Client: My target is a KTSC domain-containing protein from a Gammaproteobacteria bacterium: MTIEWTDVDSSNLAAIGYDEEDNSLFVRFNSGQEYVYYDVPVDIFEAFKDAESKGKYLNEHIKGAYGYAKR

My starting nanobody, numbered sequentially along the chain, is: QVQLQESGGGLVQAGGSLRLSCAASGSVFGINQMGWYRQAPGKEREFVAGITRGLRANYADSVKGRFTISRDNAKNTVYLQMNSLKPEDTAVYYCAVDLYYESDDPDYAYEPELYWGQGTQVTVSS

This is the structural model for those sequences.
């Protein structure tokens, strides 16, 4: 399974990625830590990718809404 | 500061079952996700299962159908029922919790901060 990462211009996010086969959202922070969020609809990922503030979007729409694993 | 107490590990024959528990105490306000990770000798720690406050469960592919995670929000306790155990499930199992809190900067992305238990050994003999 290959994830296509997109670099982001955020204060503490480095990249985001998405796997449409299993609806997994991947987030890499500037710390170097990666997390996978499960069962994230593709339209949420697209909105996240297009958000003016990706940090705010994550906090408002992703945090607490989806289960995750630390990679 | 949160403290985590795992229990339920041990030695079991292949095909057997174990039930792990992890109780959180101390500064437990705002526990978000609780879960289990494992680490076998010579390998990196890997995700096993997680469960949200709303009881939505997620599993690593290697354990789907065999393991069931649950939690009791009133007791801040997470459980892992492990059935049909295999020798490759042998590892130290770690409880992990994520504490919910709010940042002063709404534009700064929330990064999970996991707190870890001491681990409990699970050994599955062939």
């Amino acid at each position: 399974m290959t994830i296509e990462w997109t670099d982001v211009d955020s204060s503490n996010l480095a990249a985001i990625g998405y796997d449409e086969e299993d609806n997994s959202l991947f987030v890499r922070f500037n710390s170097g830590q990666e997390y996978v969020y499960y069962d994230v609809p593709v339209d949420i990922f697209e909105a996240f990718k297009d958000a003016e503030s990706k940090g705010k979007y994550l906090n408002e729409h992703i945090k607490g809404a989806y289960g995750y694993a630390k990679r | 500061q949160v403290q985590l107490q795992e229990s339920g590990g041990g030695l079991v024959q292949a095909g057997g079952s174990l039930r792990l528990s992890c109780a959180a105490s101390g500064s437990v306000f705002g526990i978000n996700q609780m879960g289990w990770y494992r680490q076998a000798p010579g390998k990196e720690r890997e995700f096993v299962a997680g469960i949200t406050r709303g009881l939505r469960a997620n599993y690593a592919d290697s354990v789907k159908g065999r393991f069931t995670i649950s939690r009791d929000n009133a007791k801040n306790t997470v459980y892992l029922q492990m059935n049909s155990l295999k020798p490759e499930d042998t590892a130290v199992y770690y409880c992990a919790v994520d504490l919910y809190y709010e940042s002063d900067d709404p534009d700064y992305a929330y990064e999970p901060e996991l707190y870890w238990g001491q681990g409990t050994q699970v050994t599955v003999s062939s």

Where does it sit?

Consultant: It covers target strands bearing F29, Y35, Y38, Y68 and K70, a helix bearing N59, and loops around N12, S53 and K63. CDR3 supplies most contacts, alongside CDR1, CDR2 and the framework. All structures and outcomes here are computed, not measured.

Client: What does D98→S do? The nanobody's D98, in CDR3, hydrogen-bonds to the target's Y68 and packs against it.

Consultant: Predicted affinity decreases. Serine keeps both contacts, but the binder's P112 loses its backbone hydrogen bond to target Y35, and its Y110 trades packing on K63 for a backbone hydrogen bond. Aspartate may hold the loop in better register.

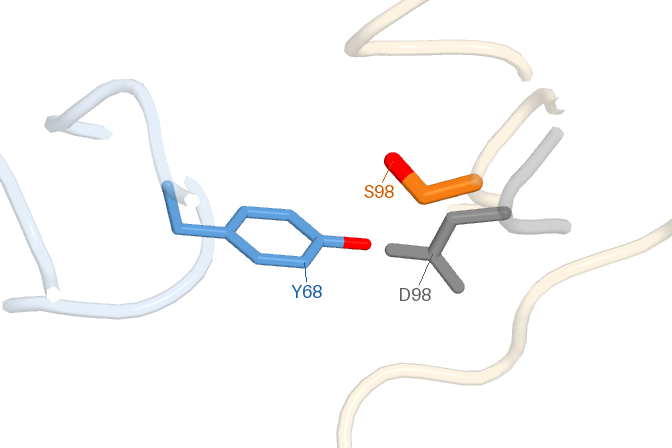
D98→S beside target Y68, with the old side chain gray, the new one orange and target residues blue. The close-ups each come from a single predicted structure, whose polar contacts are dashed; some don't hold up in repeat predictions, and the text doesn't count them.

Client: And Y108→R? This CDR3 tyrosine rests on target N12, and its backbone bonds to N59.

Consultant: It is predicted to be tolerated, with no real gain. Arginine makes the same contacts, so the aromatic ring seems dispensable.

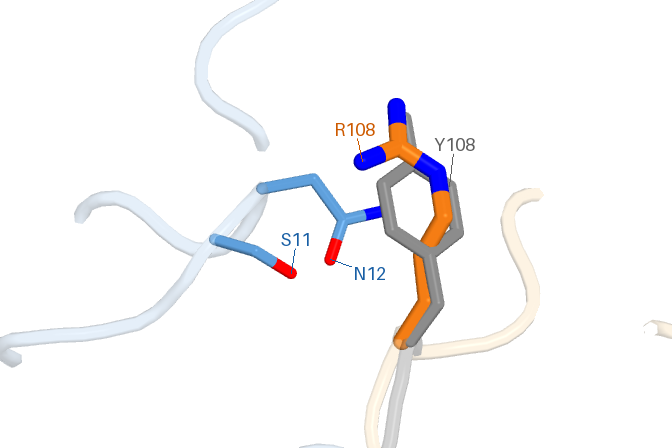
Y108→R with target S11 and N12.

Client: In CDR2, N58 lies against the target's Y38. What about N58→V?

Consultant: Predicted affinity increases, and this design becomes the baseline. Valine touches both Y38 and G67, while the binder's R56 picks up target Y66. A compact nonpolar group probably suits the aromatic surface better than an amide.

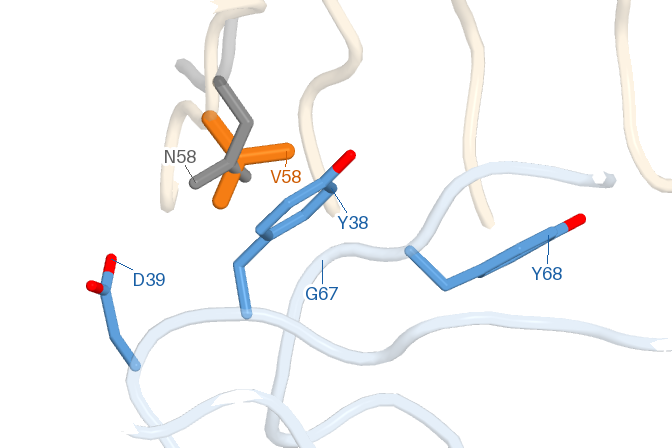
N58→V with target Y38, D39, G67 and Y68.

Client: T52, also in CDR2, only grazes target G64, Y66 and G67. How does T52→S fare?

Consultant: It is expected to hurt badly. Serine brushes those residues plus A65, and CDR3 forms new hydrogen bonds to target S11 and N12. The contacts don't explain the drop; threonine's methyl may help shape CDR2.

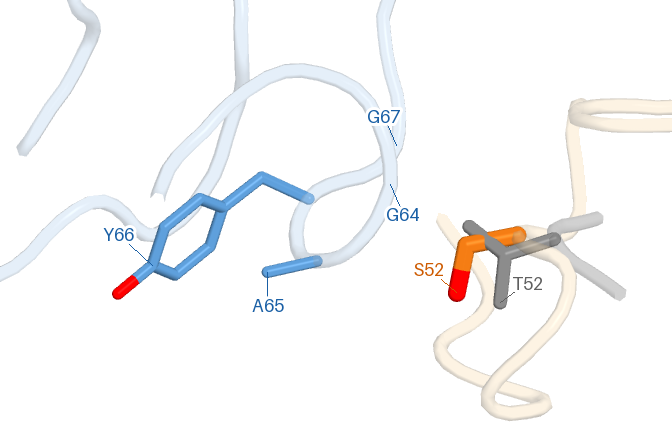
T52→S with target G64, A65, Y66 and G67.

Client: What about A109→S in CDR3? The alanine packs on target L13, with a backbone hydrogen bond to N12.

Consultant: That is predicted to be highly damaging. Serine barely reaches N12 and leaves L13. Despite new packing elsewhere, the binder's D107 loses S53, and its Y108 loses N12 and N59. A hydroxyl likely fits poorly against leucine, displacing this stretch of loop.

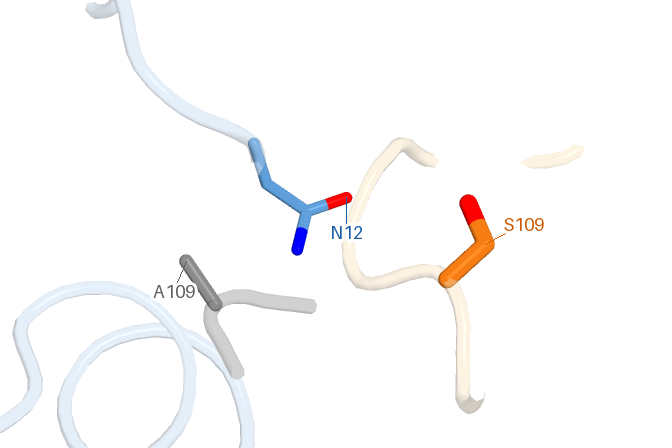
A109→S near target N12, with the old binder laid onto the new pose.

Client: D107 in CDR3 hydrogen-bonds to target S53. What happens with D107→N?

Consultant: Predicted affinity stays about level. Asparagine keeps the bond, and the binder's Y108 adds one to N12. The negative charge appears unnecessary.

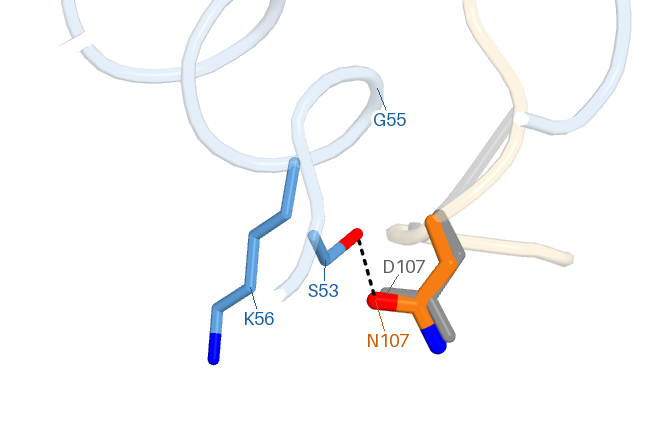
D107→N with target S53, G55 and K56.

Client: P112, in CDR3, sits against target F29, Y35 and Y68, and its backbone bonds to Y35. What of P112→K?

Consultant: Predicted affinity decreases sharply. No reliable pose emerges, so new contacts can't be described. A long, charged side chain is presumably a poor match for that aromatic cluster.

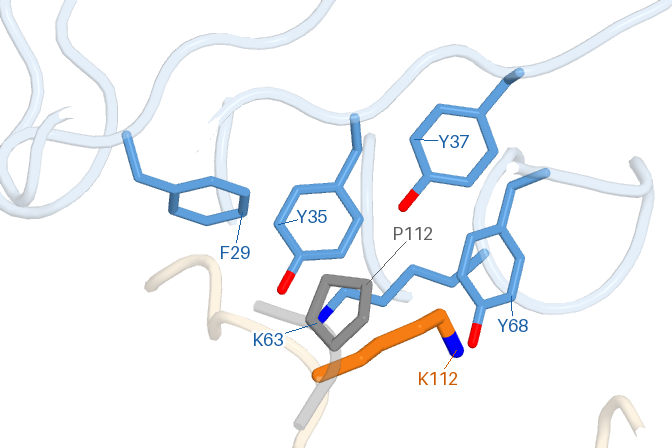
P112→K with target F29, Y35, Y37, K63 and Y68.

Client: And P106→E? That CDR3 proline's backbone hydrogen-bonds to target N59.

Consultant: It is predicted to be tolerated, leaving the baseline in place. The backbone now bonds to target S53 and K56 instead, which may compensate.

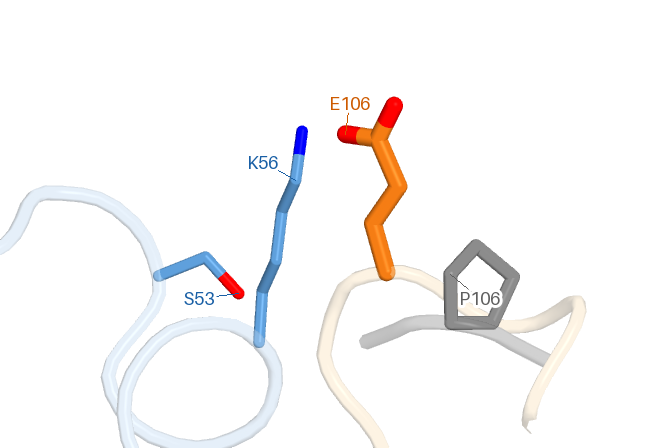
P106→E with target S53 and K56.

Client: What if the proline against target F29, Y35 and Y68 gets a small replacement, P112→A?

Consultant: Expect it to hurt a great deal. Alanine keeps Y35, backbone bond included, and Y68, but misses F29. New contacts from the binder's A109 and Y110 don't make up for it. Proline probably both fills the cluster and stiffens the loop.

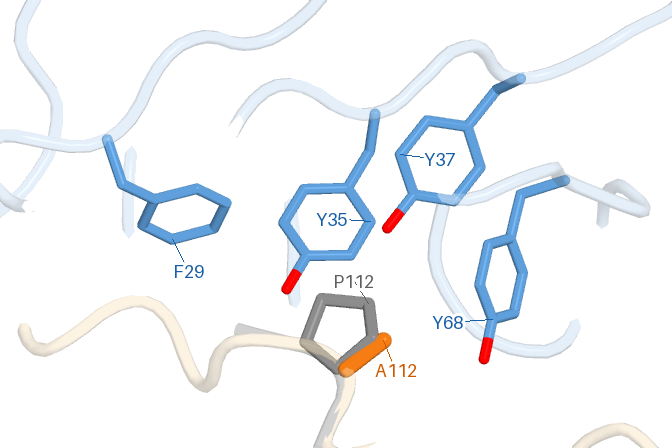
P112→A with target F29, Y35, Y37 and Y68.

Client: In CDR1, N32 lightly touches target K63 and G64. How about N32→Q?

Consultant: Predicted affinity is essentially unchanged. Glutamine makes no lasting contact, suggesting those light touches contribute little.

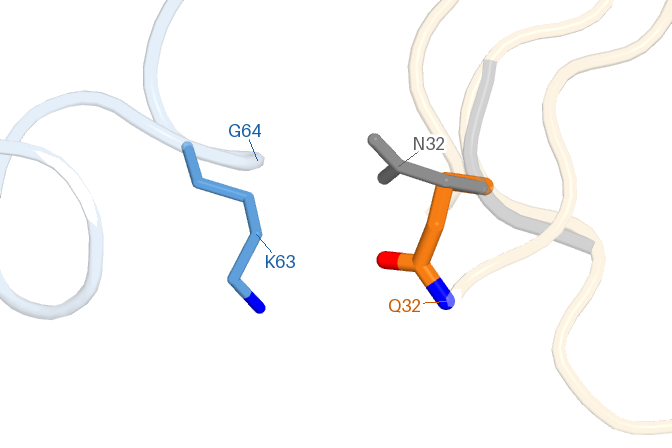
N32→Q with target K63 and G64.

Client: And Y100→L in CDR3? The tyrosine initially packs on target K63, but has no steady contact in the baseline.

Consultant: This is predicted to be advantageous, and it joins V58 in the baseline. Leucine just grazes K63, and the binder's E111 loses a hydrogen bond to target Y35, so contacts don't account for the gain. The smaller side chain may be easier to accommodate.

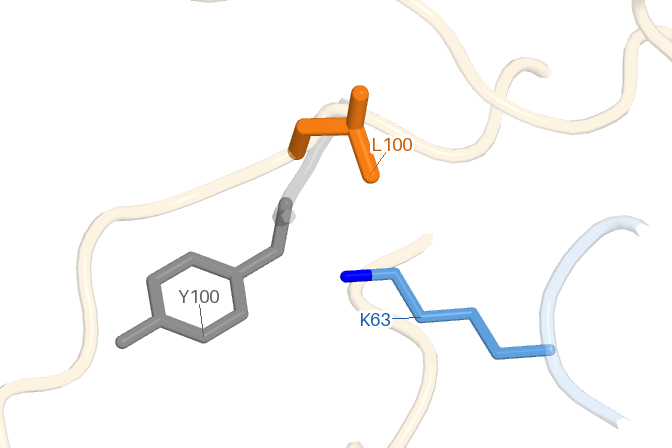
Y100→L beside target K63.

Client: Back to the threonine skimming target G64, Y66 and G67: what does T52→A do?

Consultant: Predicted affinity decreases steeply. Alanine reaches only G64. The binder's Y110 loses target N59 and K63, although Y108 and E111 gain contacts. Since serine also fares badly, a hydroxyl alone isn't enough, and threonine's branched shape probably matters.

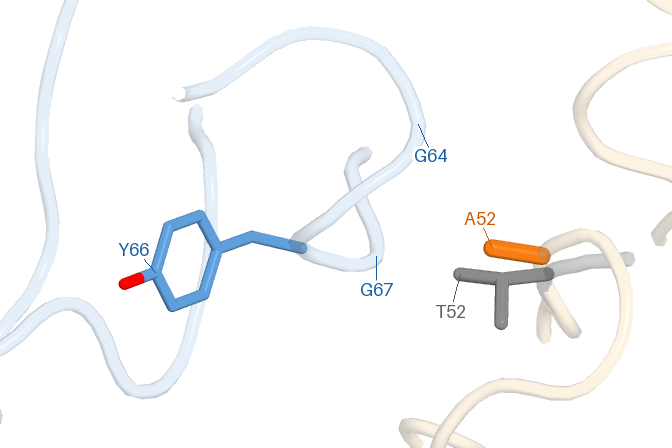
T52→A with target G64, Y66 and G67.

Client: E102 in CDR3 has no steady hold on the target. What about E102→Y?

Consultant: It is expected neither to help nor to hurt. Tyrosine finds no partner either, consistent with a position away from the interface.

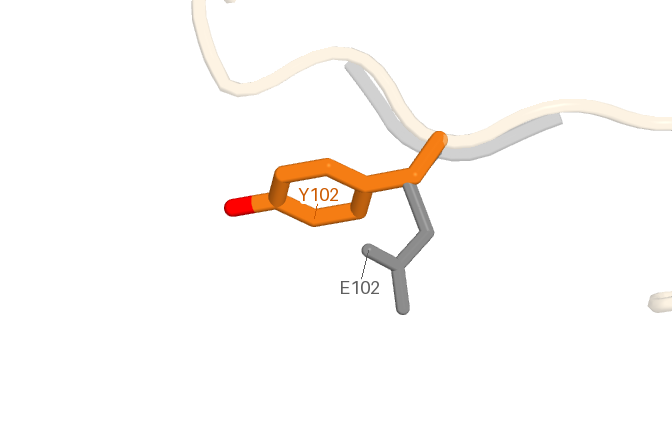
E102→Y, with no target residue close enough to draw.

Client: And E113→N? That CDR3 glutamate also lacks a steady target contact.

Consultant: It is expected to help, and is carried into the baseline. Asparagine makes no steady contact, and the binder's E111 stops packing on target Y35, so the interface offers no clear explanation. Removing a charge from an acidic loop might favor its bound shape.

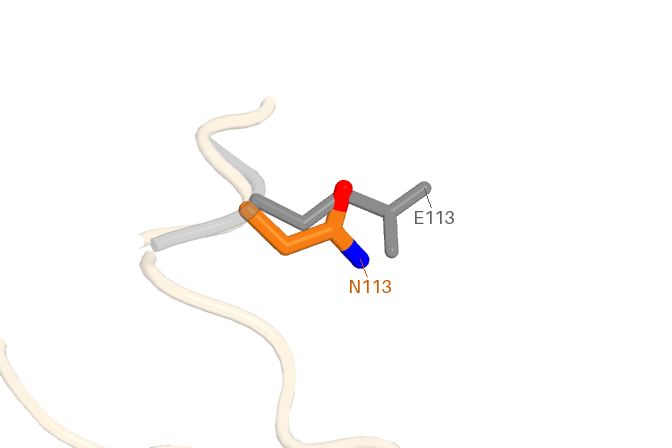
E113→N, with no target residue within drawing range.

Client: The baseline's V58 packs on target Y38 and G67. What does V58→G do?

Consultant: The change is predicted to be damaging. Glycine loses both contacts, and gains by the binder's N32 at K63 and T52 at Y66 don't compensate. That supports the idea that this spot rewards nonpolar packing.

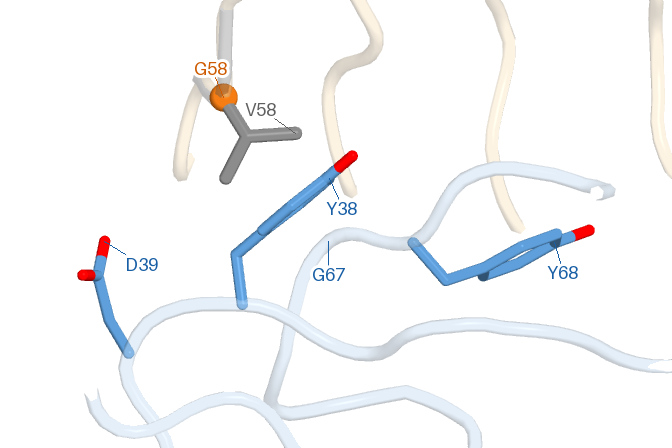
V58→G with target Y38, D39, G67 and Y68.

Client: How about P112→V, where proline meets target F29, Y35 and Y68?

Consultant: A large decrease in affinity is predicted. Like alanine, valine keeps Y35 and Y68 but misses F29. Contacts also shift elsewhere, with the binder's F47 leaving Y38 and its Y110 losing N59. Being nonpolar seems insufficient without proline's ring.

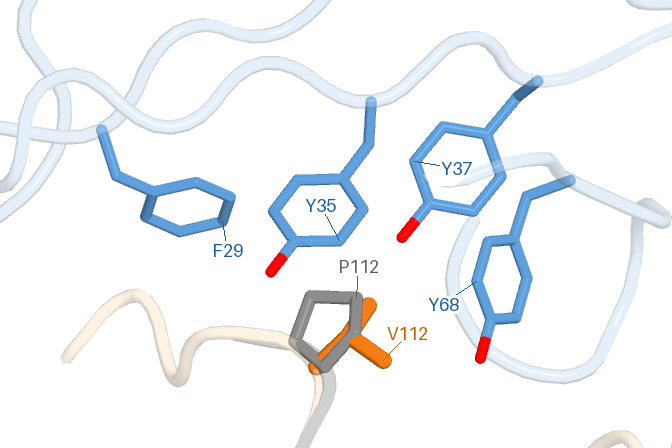
P112→V with target F29, Y35, Y37 and Y68.

Client: Which design comes out best overall?

Consultant: The one with N58→V + Y100→L + E113→N. Its predicted affinity is far above the start's, and its interface is modelled with confidence: QVQLQESGGGLVQAGGSLRLSCAASGSVFGINQMGWYRQAPGKEREFVAGITRGLRAVYADSVKGRFTISRDNAKNTVYLQMNSLKPEDTAVYYCAVDLLYESDDPDYAYEPNLYWGQGTQVTVSS

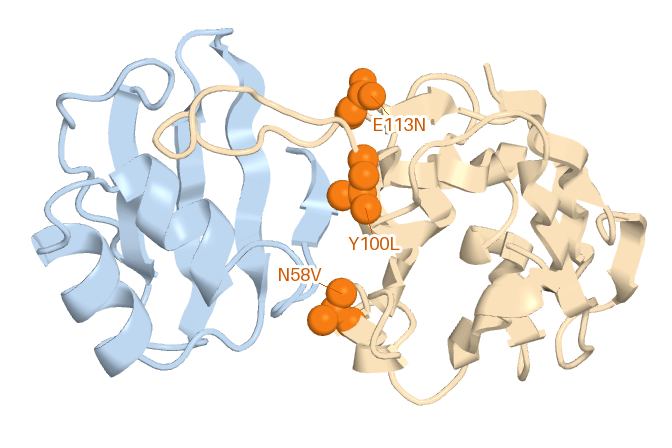
The final complex, with the target pale blue, the binder pale orange and side chains that differ from the start as orange spheres.

Client: So what does this target want from a binder?

Consultant: The predictions favor proline at 112 against the target's F29, Y35 and Y68, alanine at 109 against L13, and aspartate at 98 against Y68. In CDR2 they favor threonine at 52 beside the G64 to G67 loop, and valine at 58 against Y38 and G67. Leucine at 100 and asparagine at 113 are preferred for less clear reasons.

CDR3's backbone bonds to target N12 and N59 also carry the modelled interface, as do the binder's Q33, Y37, F47, R56, Y110, E111 and L114, whose alternatives are untested. Positions 32, 102 and 106 to 108 each accept the change tried. The predictions argue against replacing P112, trimming T52, V58 or D98, and putting a hydroxyl at 109.